A methionine lies at the heart of the binding site on phage tail assembly chaperone G from Mammaliicoccus, among the largely nonpolar side chains of several helices. This protein was the target of a 68-residue minibinder.

Target sequence: MKRNFIRLVKEVKSNDEVEFATYVTPVFISTDIVFEAADIVAEIESGKSKKTERELYEIMYELIVRIYNNQFTVEELRKGISAPMLQDTFTEQIQFIAAGAMDDERKKQLKEILK

Starting binder sequence: MEEFTEFLKSMNPKDQVVVFLAALIIYVAEENNDYDDDEDKKKILKKSKKILKKVYKNYKKRKRKKNQ

In silico complex, binder last:
């Protein structure tokens, strides 16, 4: 299984140094998530969903937490992504899953994490 | 690659969630689908691929109109 990583801000120190926590996707993700995701897709595609934009982002946070096997909470994820980086973060996670794409810099970072 | 990244960044939140869910289903089902005979899972996988292709096709059509 191809693996991805995510870096979350844990603390912004008084000298503007940022402390990160880095997580890597597990070697195994339960197929239970397939059925849960299918139910959500069916609701949205039915046109009966009245979910707000905020609620849709919460679903995306929950999915990322599930992909990372609950190594962090939704709250930790929400607080660990700076607002300007939110869309870039979503794009990276989606791009990895959808296309298996990882640029050379991210490949190098993952290789160092797995040492 | 850049076109796919541009596609992802151009979506509204509803489409982002749909694409993410569809991609996740495909990723998990294909990576863990060795010797799996679950017909419900196969149907979900097939539908998810159709959804992803549909959303991307609509994006490509919309982009072509803007370039004209």
């Amino acid at each position: 299984m191809k693996r991805n990583f995510i870096r979350l801000v844990k603390e912004v120190k008084s000298n503007d140094e940022v402390e990160f926590a880095t997580y890597v996707t597990p070697v195994f993700i339960s197929t239970d998530i397939v059925f849960e995701a299918a139910d959500i897709v069916a609701e949205i595609e039915s046109g009966k969903s009245k979910k707000t934009e905020r609620e849709l982002y919460e679903i995306m946070y929950e999915l990322i937490v599930r992909i990372y096997n609950n190594q962090f909470t939704v709250e930790e994820l929400r607080k660990g992504i700076s607002a300007p980086m939110l869309q870039d973060t979503f794009t990276e996670q989606i791009q990895f899953i959808a296309a298996g794409a990882m640029d050379d810099e991210r490949k190098k970072q993952l290789k160092e994490i797995l040492k | 690659m850049e076109e796919f990244t541009e596609f992802l960044k151009s979506m509204n939140p509803k489409d982002q969630v749909v694409v993410f869910l569809a991609a996740l289903i495909i990723y998990v089902a294909e990576e863990n689908n060795d010797y799996d005979d679950d017909e419900d899972k196969k149907k979900i996988l097939k539908k998810s691929k159709k959804i992803l292709k549909k959303v991307y096709k609509n994006y490509k059509k919309r982009k072509r109109k803007k370039n004209q």

Every structure and binding outcome described here was computed, and none came from an experiment. In the starting model, the binder's second helix lay against the methionine, target Met60, and its neighbours. The first helix rested near target Thr91 and Gln95, and the third reached target Phe35.

## Variant 1: L8S

The swap L8S replaced a leucine in the binder's first helix that touched target Thr91, Ile94 and Gln95. Predicted affinity was essentially unchanged, and the starting design was retained. Serine reached only Thr91, but binder Phe4 picked up target Ile94 and binder Gln16 hydrogen-bonded to target Tyr57, which may have offset the loss.

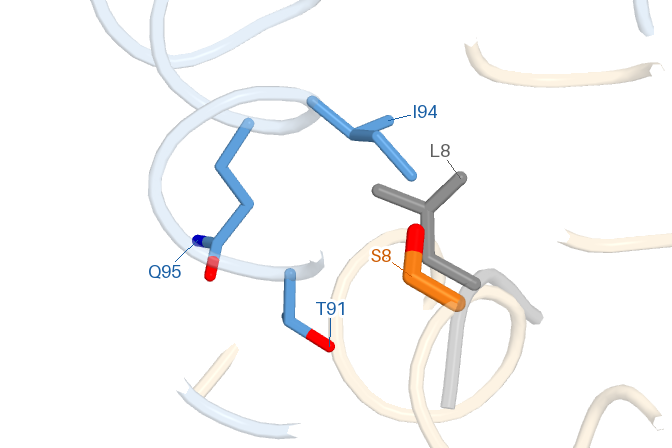
L8S is shown with the old side chain in gray, the new one in orange, and target Thr91, Ile94 and Gln95 in blue. These views use one predicted model apiece and draw its polar contacts as dashes; the discussion ignores those that don't recur across predictions.

## Variant 2: P13I

Binder Pro13, early in the second helix, rested against target Glu53 and Tyr57. With P13I, predicted affinity was far higher, and this variant became the best design so far. Isoleucine kept those partners and added target Leu56 and Phe90, while binder Gln16 gained target Phe90 and Ile94. The larger side chain probably filled a hydrophobic recess that proline had left partly empty.

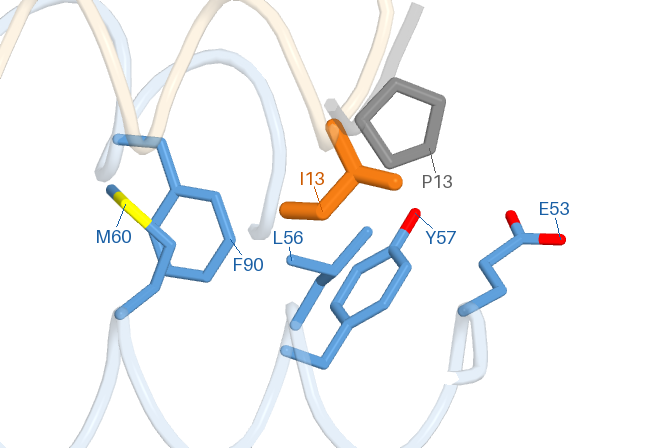
P13I is shown among target Glu53, Leu56, Tyr57, Met60 and Phe90.

## Variant 3: A23T

A23T enlarged a second-helix alanine that faced target Ile97 and Ala98. The swap was computed to be unfavorable and was dropped. Threonine had the same neighbours, but binder Phe20 lost target Gln93 and binder Leu24 lost target Ile97. A branched, partly polar side chain may have fitted poorly where the helices approached closely.

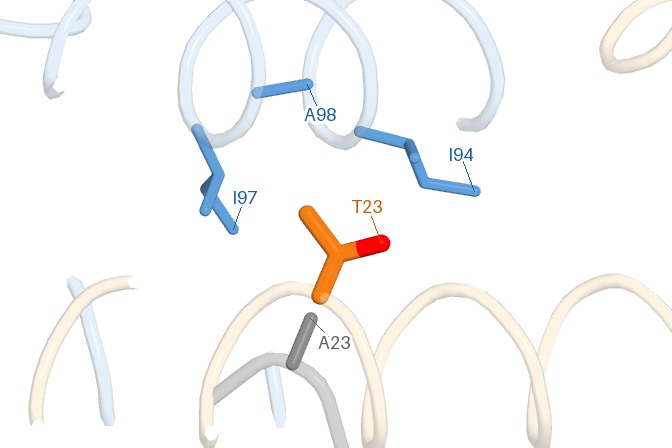
A23T is shown beside target Ile94, Ile97 and Ala98.

## Variant 4: I25M

Further along that helix, I25M replaced an isoleucine lying against target Val34, Ala37 and Ala38. The variant underperformed the best design so far in silico, so Ile25 stayed. Methionine met the same residues, yet binder Lys41 and Ile44 both left target Phe35. The stiffer isoleucine may have helped to position the binder's third helix.

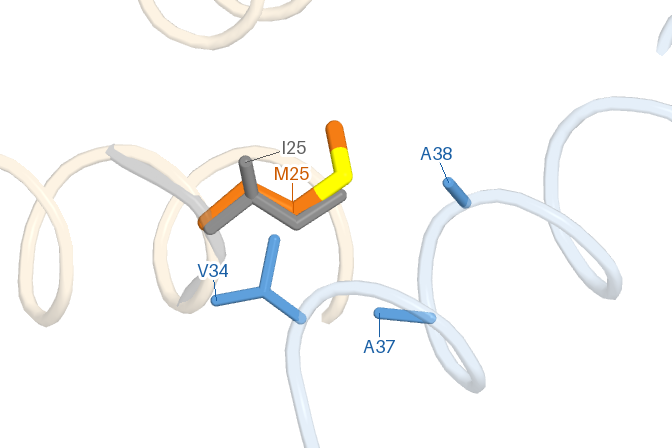
I25M is shown with target Val34, Ala37 and Ala38.

## Variant 5: K14I

K14I removed the charge from a second-helix position whose lysine leaned on target Ile44. It was expected to reduce affinity and was not kept. Isoleucine touched target Leu56 instead, and binder Val17 also lost target Ile44. Lysine's long aliphatic stem apparently suited this spot better than a shorter, branched hydrophobe.

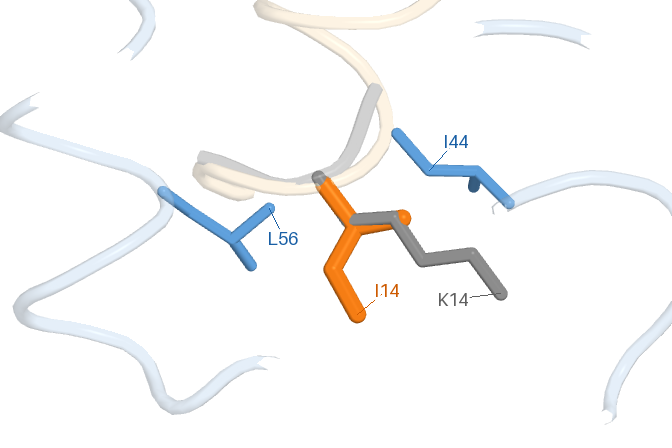
K14I is shown near target Ile44 and Leu56.

## Variant 6: K9G

In the best design so far, first-helix Lys9 only grazed target Thr91, and K9G removed its side chain. Predicted affinity was lower, and lysine remained. Glycine was similarly marginal at Thr91, while binder Val17 lost target Ile44. Since glycine tends to destabilize helices, the cost may have arisen within the binder.

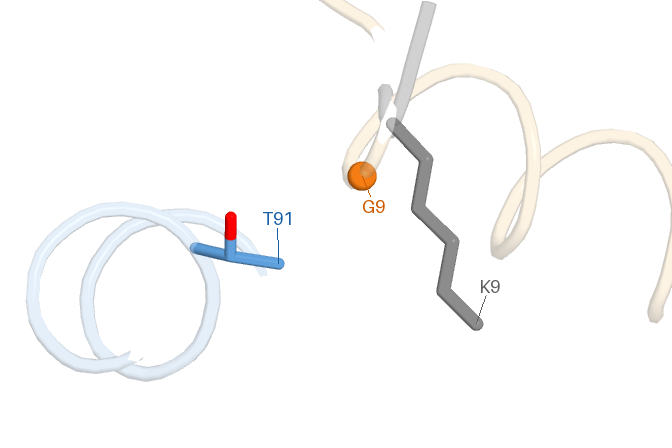
K9G is shown opposite target Thr91.

## Variant 7: I13V

I13V trimmed a carbon from binder Ile13, which contacted target Glu53, Leu56, Tyr57 and Phe90. The swap was expected to hurt, and isoleucine was retained. Valine fell short of Phe90, and binder Gln16 lost target Phe90 and Ile94. Reaching the aromatic ring therefore seemed to be part of isoleucine's advantage.

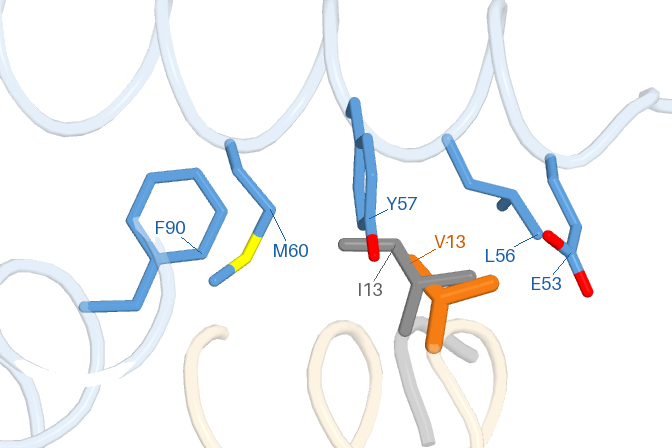
I13V is shown with target Glu53, Leu56, Tyr57, Met60 and Phe90.

## Variant 8: F4V

Phe4, in the binder's first helix, covered target Ala98 and Ala99 before the swap F4V. The variant performed about as well in silico as the best design so far, which stayed in place. Valine made no lasting contact with the target, suggesting that the ring's packing on these alanines had contributed little.

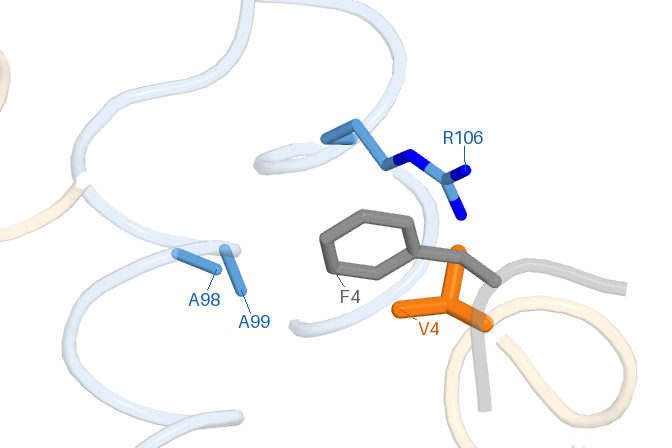
F4V is shown near target Ala98, Ala99 and Arg106.

## Variant 9: I13A

I13A left just a methyl group where binder Ile13 had met target Glu53, Leu56, Tyr57 and Phe90. Predicted affinity was far lower, and the swap was discarded. Alanine touched only Glu53 and Tyr57, as proline had. The series was consistent with a need for hydrophobic reach: valine missed Phe90, whereas alanine and proline also missed Leu56 and trailed isoleucine by much more.

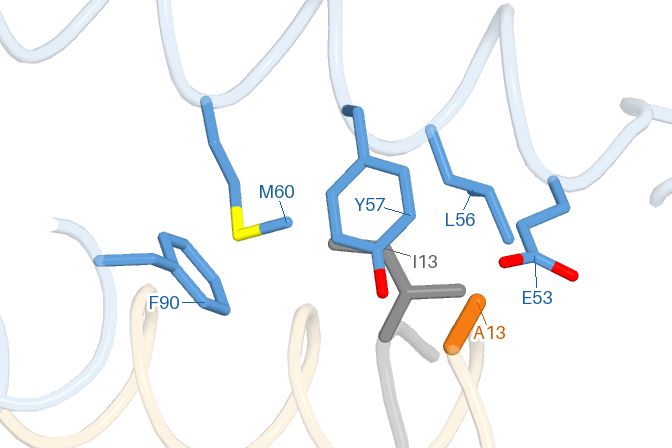
I13A is shown among target Glu53, Leu56, Tyr57, Met60 and Phe90.

## Variant 10: L21H

Midway along the second helix, L21H replaced a leucine set against target Ala37, Ile40, Val41 and Leu63. The swap was expected to enhance affinity and was carried forward, giving P13I+L21H. Histidine kept all but Val41. Elsewhere, binder Gln16 reached target Met60, Leu24 reached target Leu63, and Asn32 hydrogen-bonded to the backbone of target Ile29. The flat ring may have let the helix settle more closely, although its own contacts did not explain the gain.

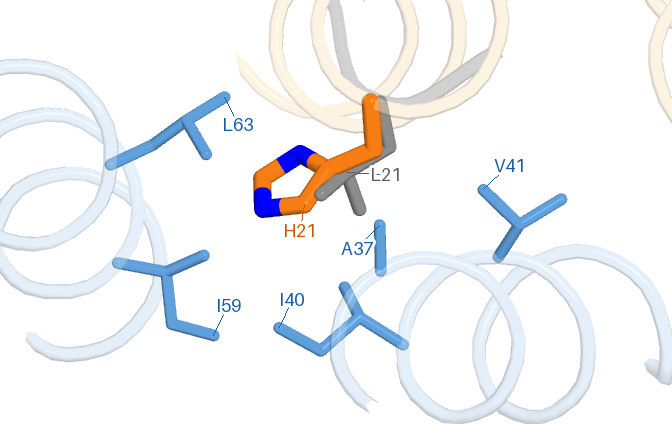
L21H is shown with target Ala37, Ile40, Val41, Ile59 and Leu63.

## Variant 11: V28T

V28T exchanged a methyl for a hydroxyl on a second-helix valine touching target Ile29, Thr31 and Val34. It was computed to be roughly neutral and was not adopted. Threonine merely brushed those residues and Ser30, and binder Asn32 lost its hydrogen bond to target Ile29. This end of the helix appeared to tolerate looser packing.

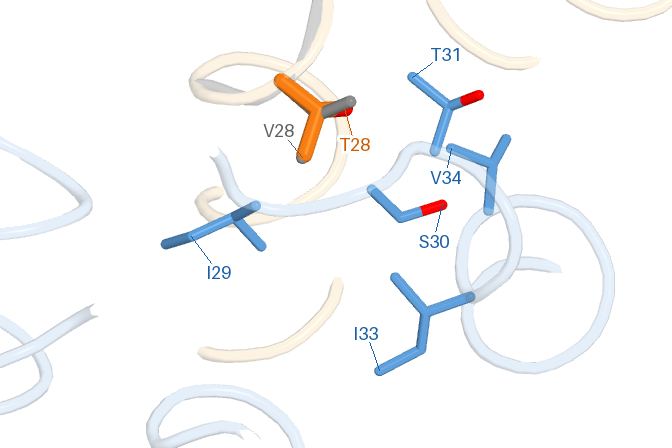
V28T is shown beside target Ile29, Ser30, Thr31, Ile33 and Val34.

## Variant 12: F20N

Binder Phe20 projected from the second helix into target Met60, Leu63, Ile64, Ile67, Gln93, Ile94 and Ile97. The variant F20N underperformed by a wide margin in silico, and phenylalanine stayed. Asparagine retained only Met60 and Ile94, and binder Gln16 lost target Met60, Phe90 and Ile94. A small amide presumably could neither fill this oily pocket nor replace the hydrogen bonds it gave up on leaving water.

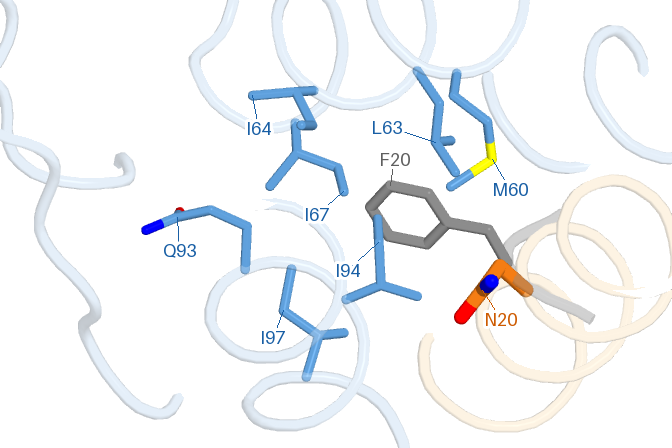
F20N is shown amid target Met60, Leu63, Ile64, Ile67, Gln93, Ile94 and Ile97.

## Variant 13: V17L

V17L lengthened a second-helix valine nestled among target Ile44, Leu56 and Met60. The swap was computed to be unfavorable and was set aside. Leucine added target Ile59, but binder Ile13, Gln16 and Phe20 lost target Glu53, Met60 and Ile64, respectively. The extra bulk probably displaced neighbours that were already well seated.

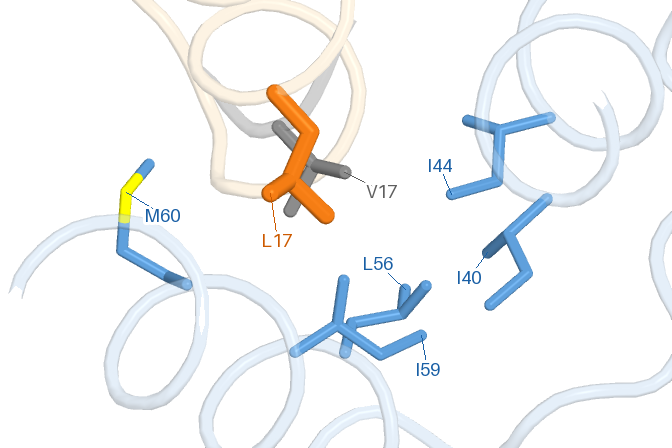
V17L is shown with target Ile40, Ile44, Leu56, Ile59 and Met60.

## Variant 14: K9T

K9T placed threonine at binder Lys9, which still made only glancing contact with target Thr91. This swap was expected to hurt, so lysine was kept. Threonine sat more firmly on Thr91, but binder Gln16 lost target Met60 and binder His21 shifted toward target Val34, Ala38 and Val41. As with glycine, binder Val17 lost target Ile44. Both replacements form helices less readily than lysine, a possible common cause.

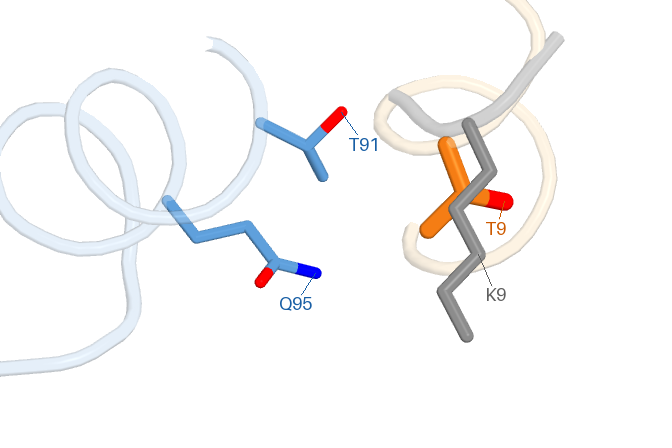
K9T is shown near target Thr91 and Gln95.

## Variant 15: D40Y

In the binder's third helix, D40Y replaced an aspartate adjoining target Phe35. Predicted affinity hardly moved, and the best design so far was unchanged. Tyrosine also lay on Phe35, while binder Ile44 lost target Val34. Pairing the aromatic rings seemed to offer no net advantage here.

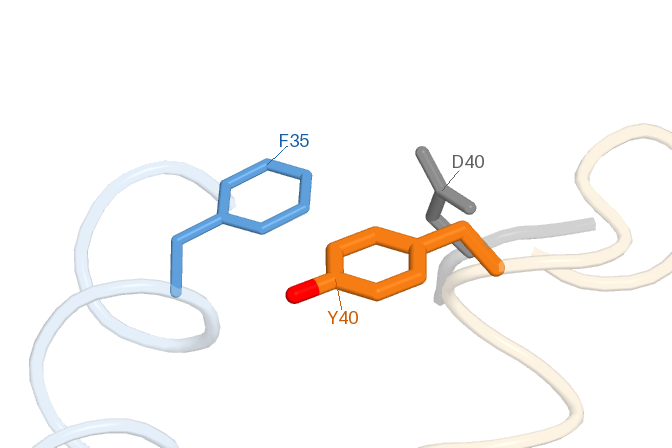
D40Y is shown beside target Phe35.

## Variant 16: L24R

L24R introduced a charge where second-helix Leu24 touched target Ile33, Leu63, Ile67 and Ile97. The variant roughly matched the best design so far in silico, and leucine was retained. Arginine held only Ile67, while binder Glu31 gained target Ile29. The contacts did not explain why losing so much nonpolar packing was tolerated.

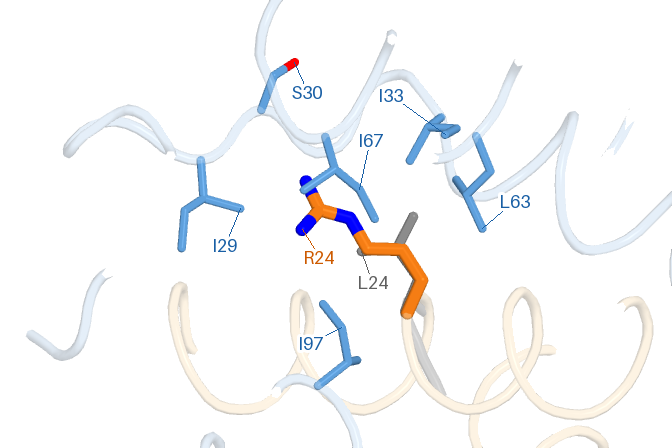
L24R is shown with target Ile29, Ser30, Ile33, Leu63, Ile67 and Ile97.

## Variant 17: V55Y

Val55, in the binder's third helix, had no persistent contact with the target before V55Y. The variant outperformed the best design so far in silico, and the swap joined P13I+L21H. Tyrosine lay against target Glu45 and hydrogen-bonded to it, while binder Val18 and Ile51 lost that residue. Binder Met1 and Phe4 also gained target Lys111 and Leu110, respectively. Tyrosine's length and hydroxyl probably let it engage an acidic side chain beyond valine's reach.

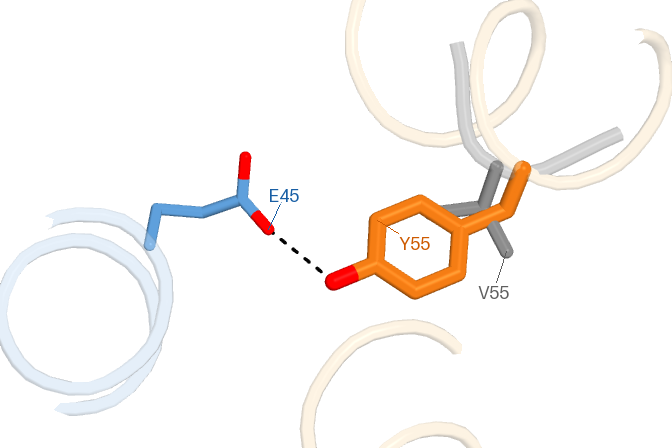
V55Y is shown with target Glu45.

## Variant 18: V18K

V18K put lysine in place of a second-helix valine resting on target Ile44. It was expected to reduce affinity sharply and was rejected. Lysine touched target Ile44 and Glu45 but formed no salt bridge. Binder Gln16, His21 and Leu24 lost target Met60, Ile40 and Ile33, respectively, and His21 shifted as it had in K9T. A long, charged side chain may have disturbed the seating of the whole helix.

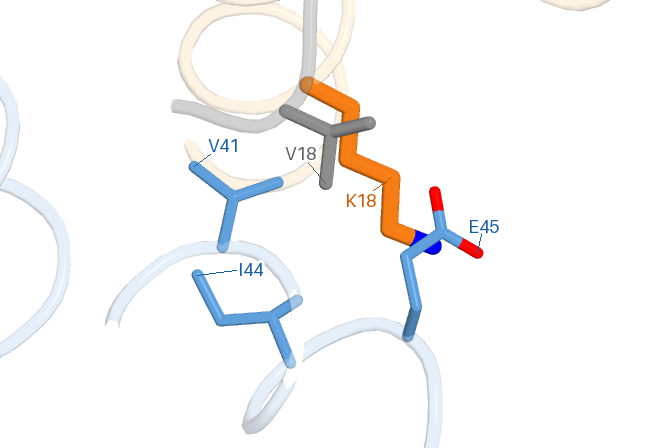
V18K is shown near target Val41, Ile44 and Glu45.

## The resulting design

The best design overall was P13I+L21H+V55Y. Its predicted affinity was far higher than that of the start, and its interface was modelled with confidence.

Final binder sequence: MEEFTEFLKSMNIKDQVVVFHAALIIYVAEENNDYDDDEDKKKILKKSKKILKKYYKNYKKRKRKKNQ

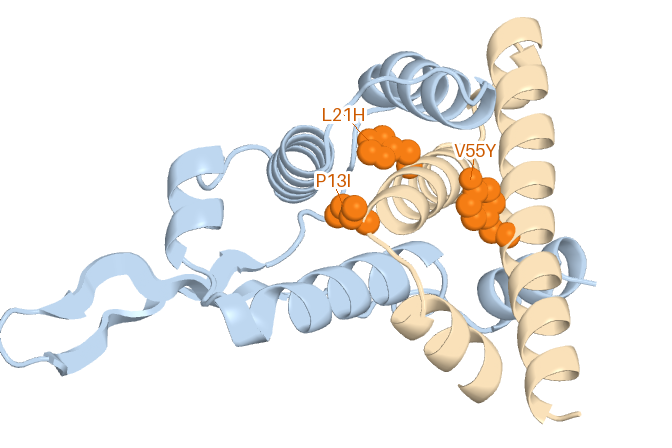
The whole complex is shown with the target in pale blue, the binder in pale orange, and the side chains of P13I+L21H+V55Y as orange spheres.

The predictions favored a binder anchored by its second helix. They called for a large hydrophobic ring at position 20, in the pocket around target Met60, and a nonpolar side chain at position 13 long enough, like isoleucine, to reach target Leu56 and Phe90. They also preferred histidine to leucine at position 21, and a tyrosine at position 55 that could hydrogen-bond to target Glu45.

Around these residues, the models favored close fit over added bulk, with valine at binder positions 17 and 18, alanine at 23 and isoleucine at 25, along with lysine at 9 and 14. Positions 4, 8, 24, 28 and 40 each tolerated the one replacement tried. The changes most strongly disfavored were shrinking binder Ile13 to alanine, making Phe20 small and polar, and placing a long, charged side chain at position 18, even with a target glutamate nearby.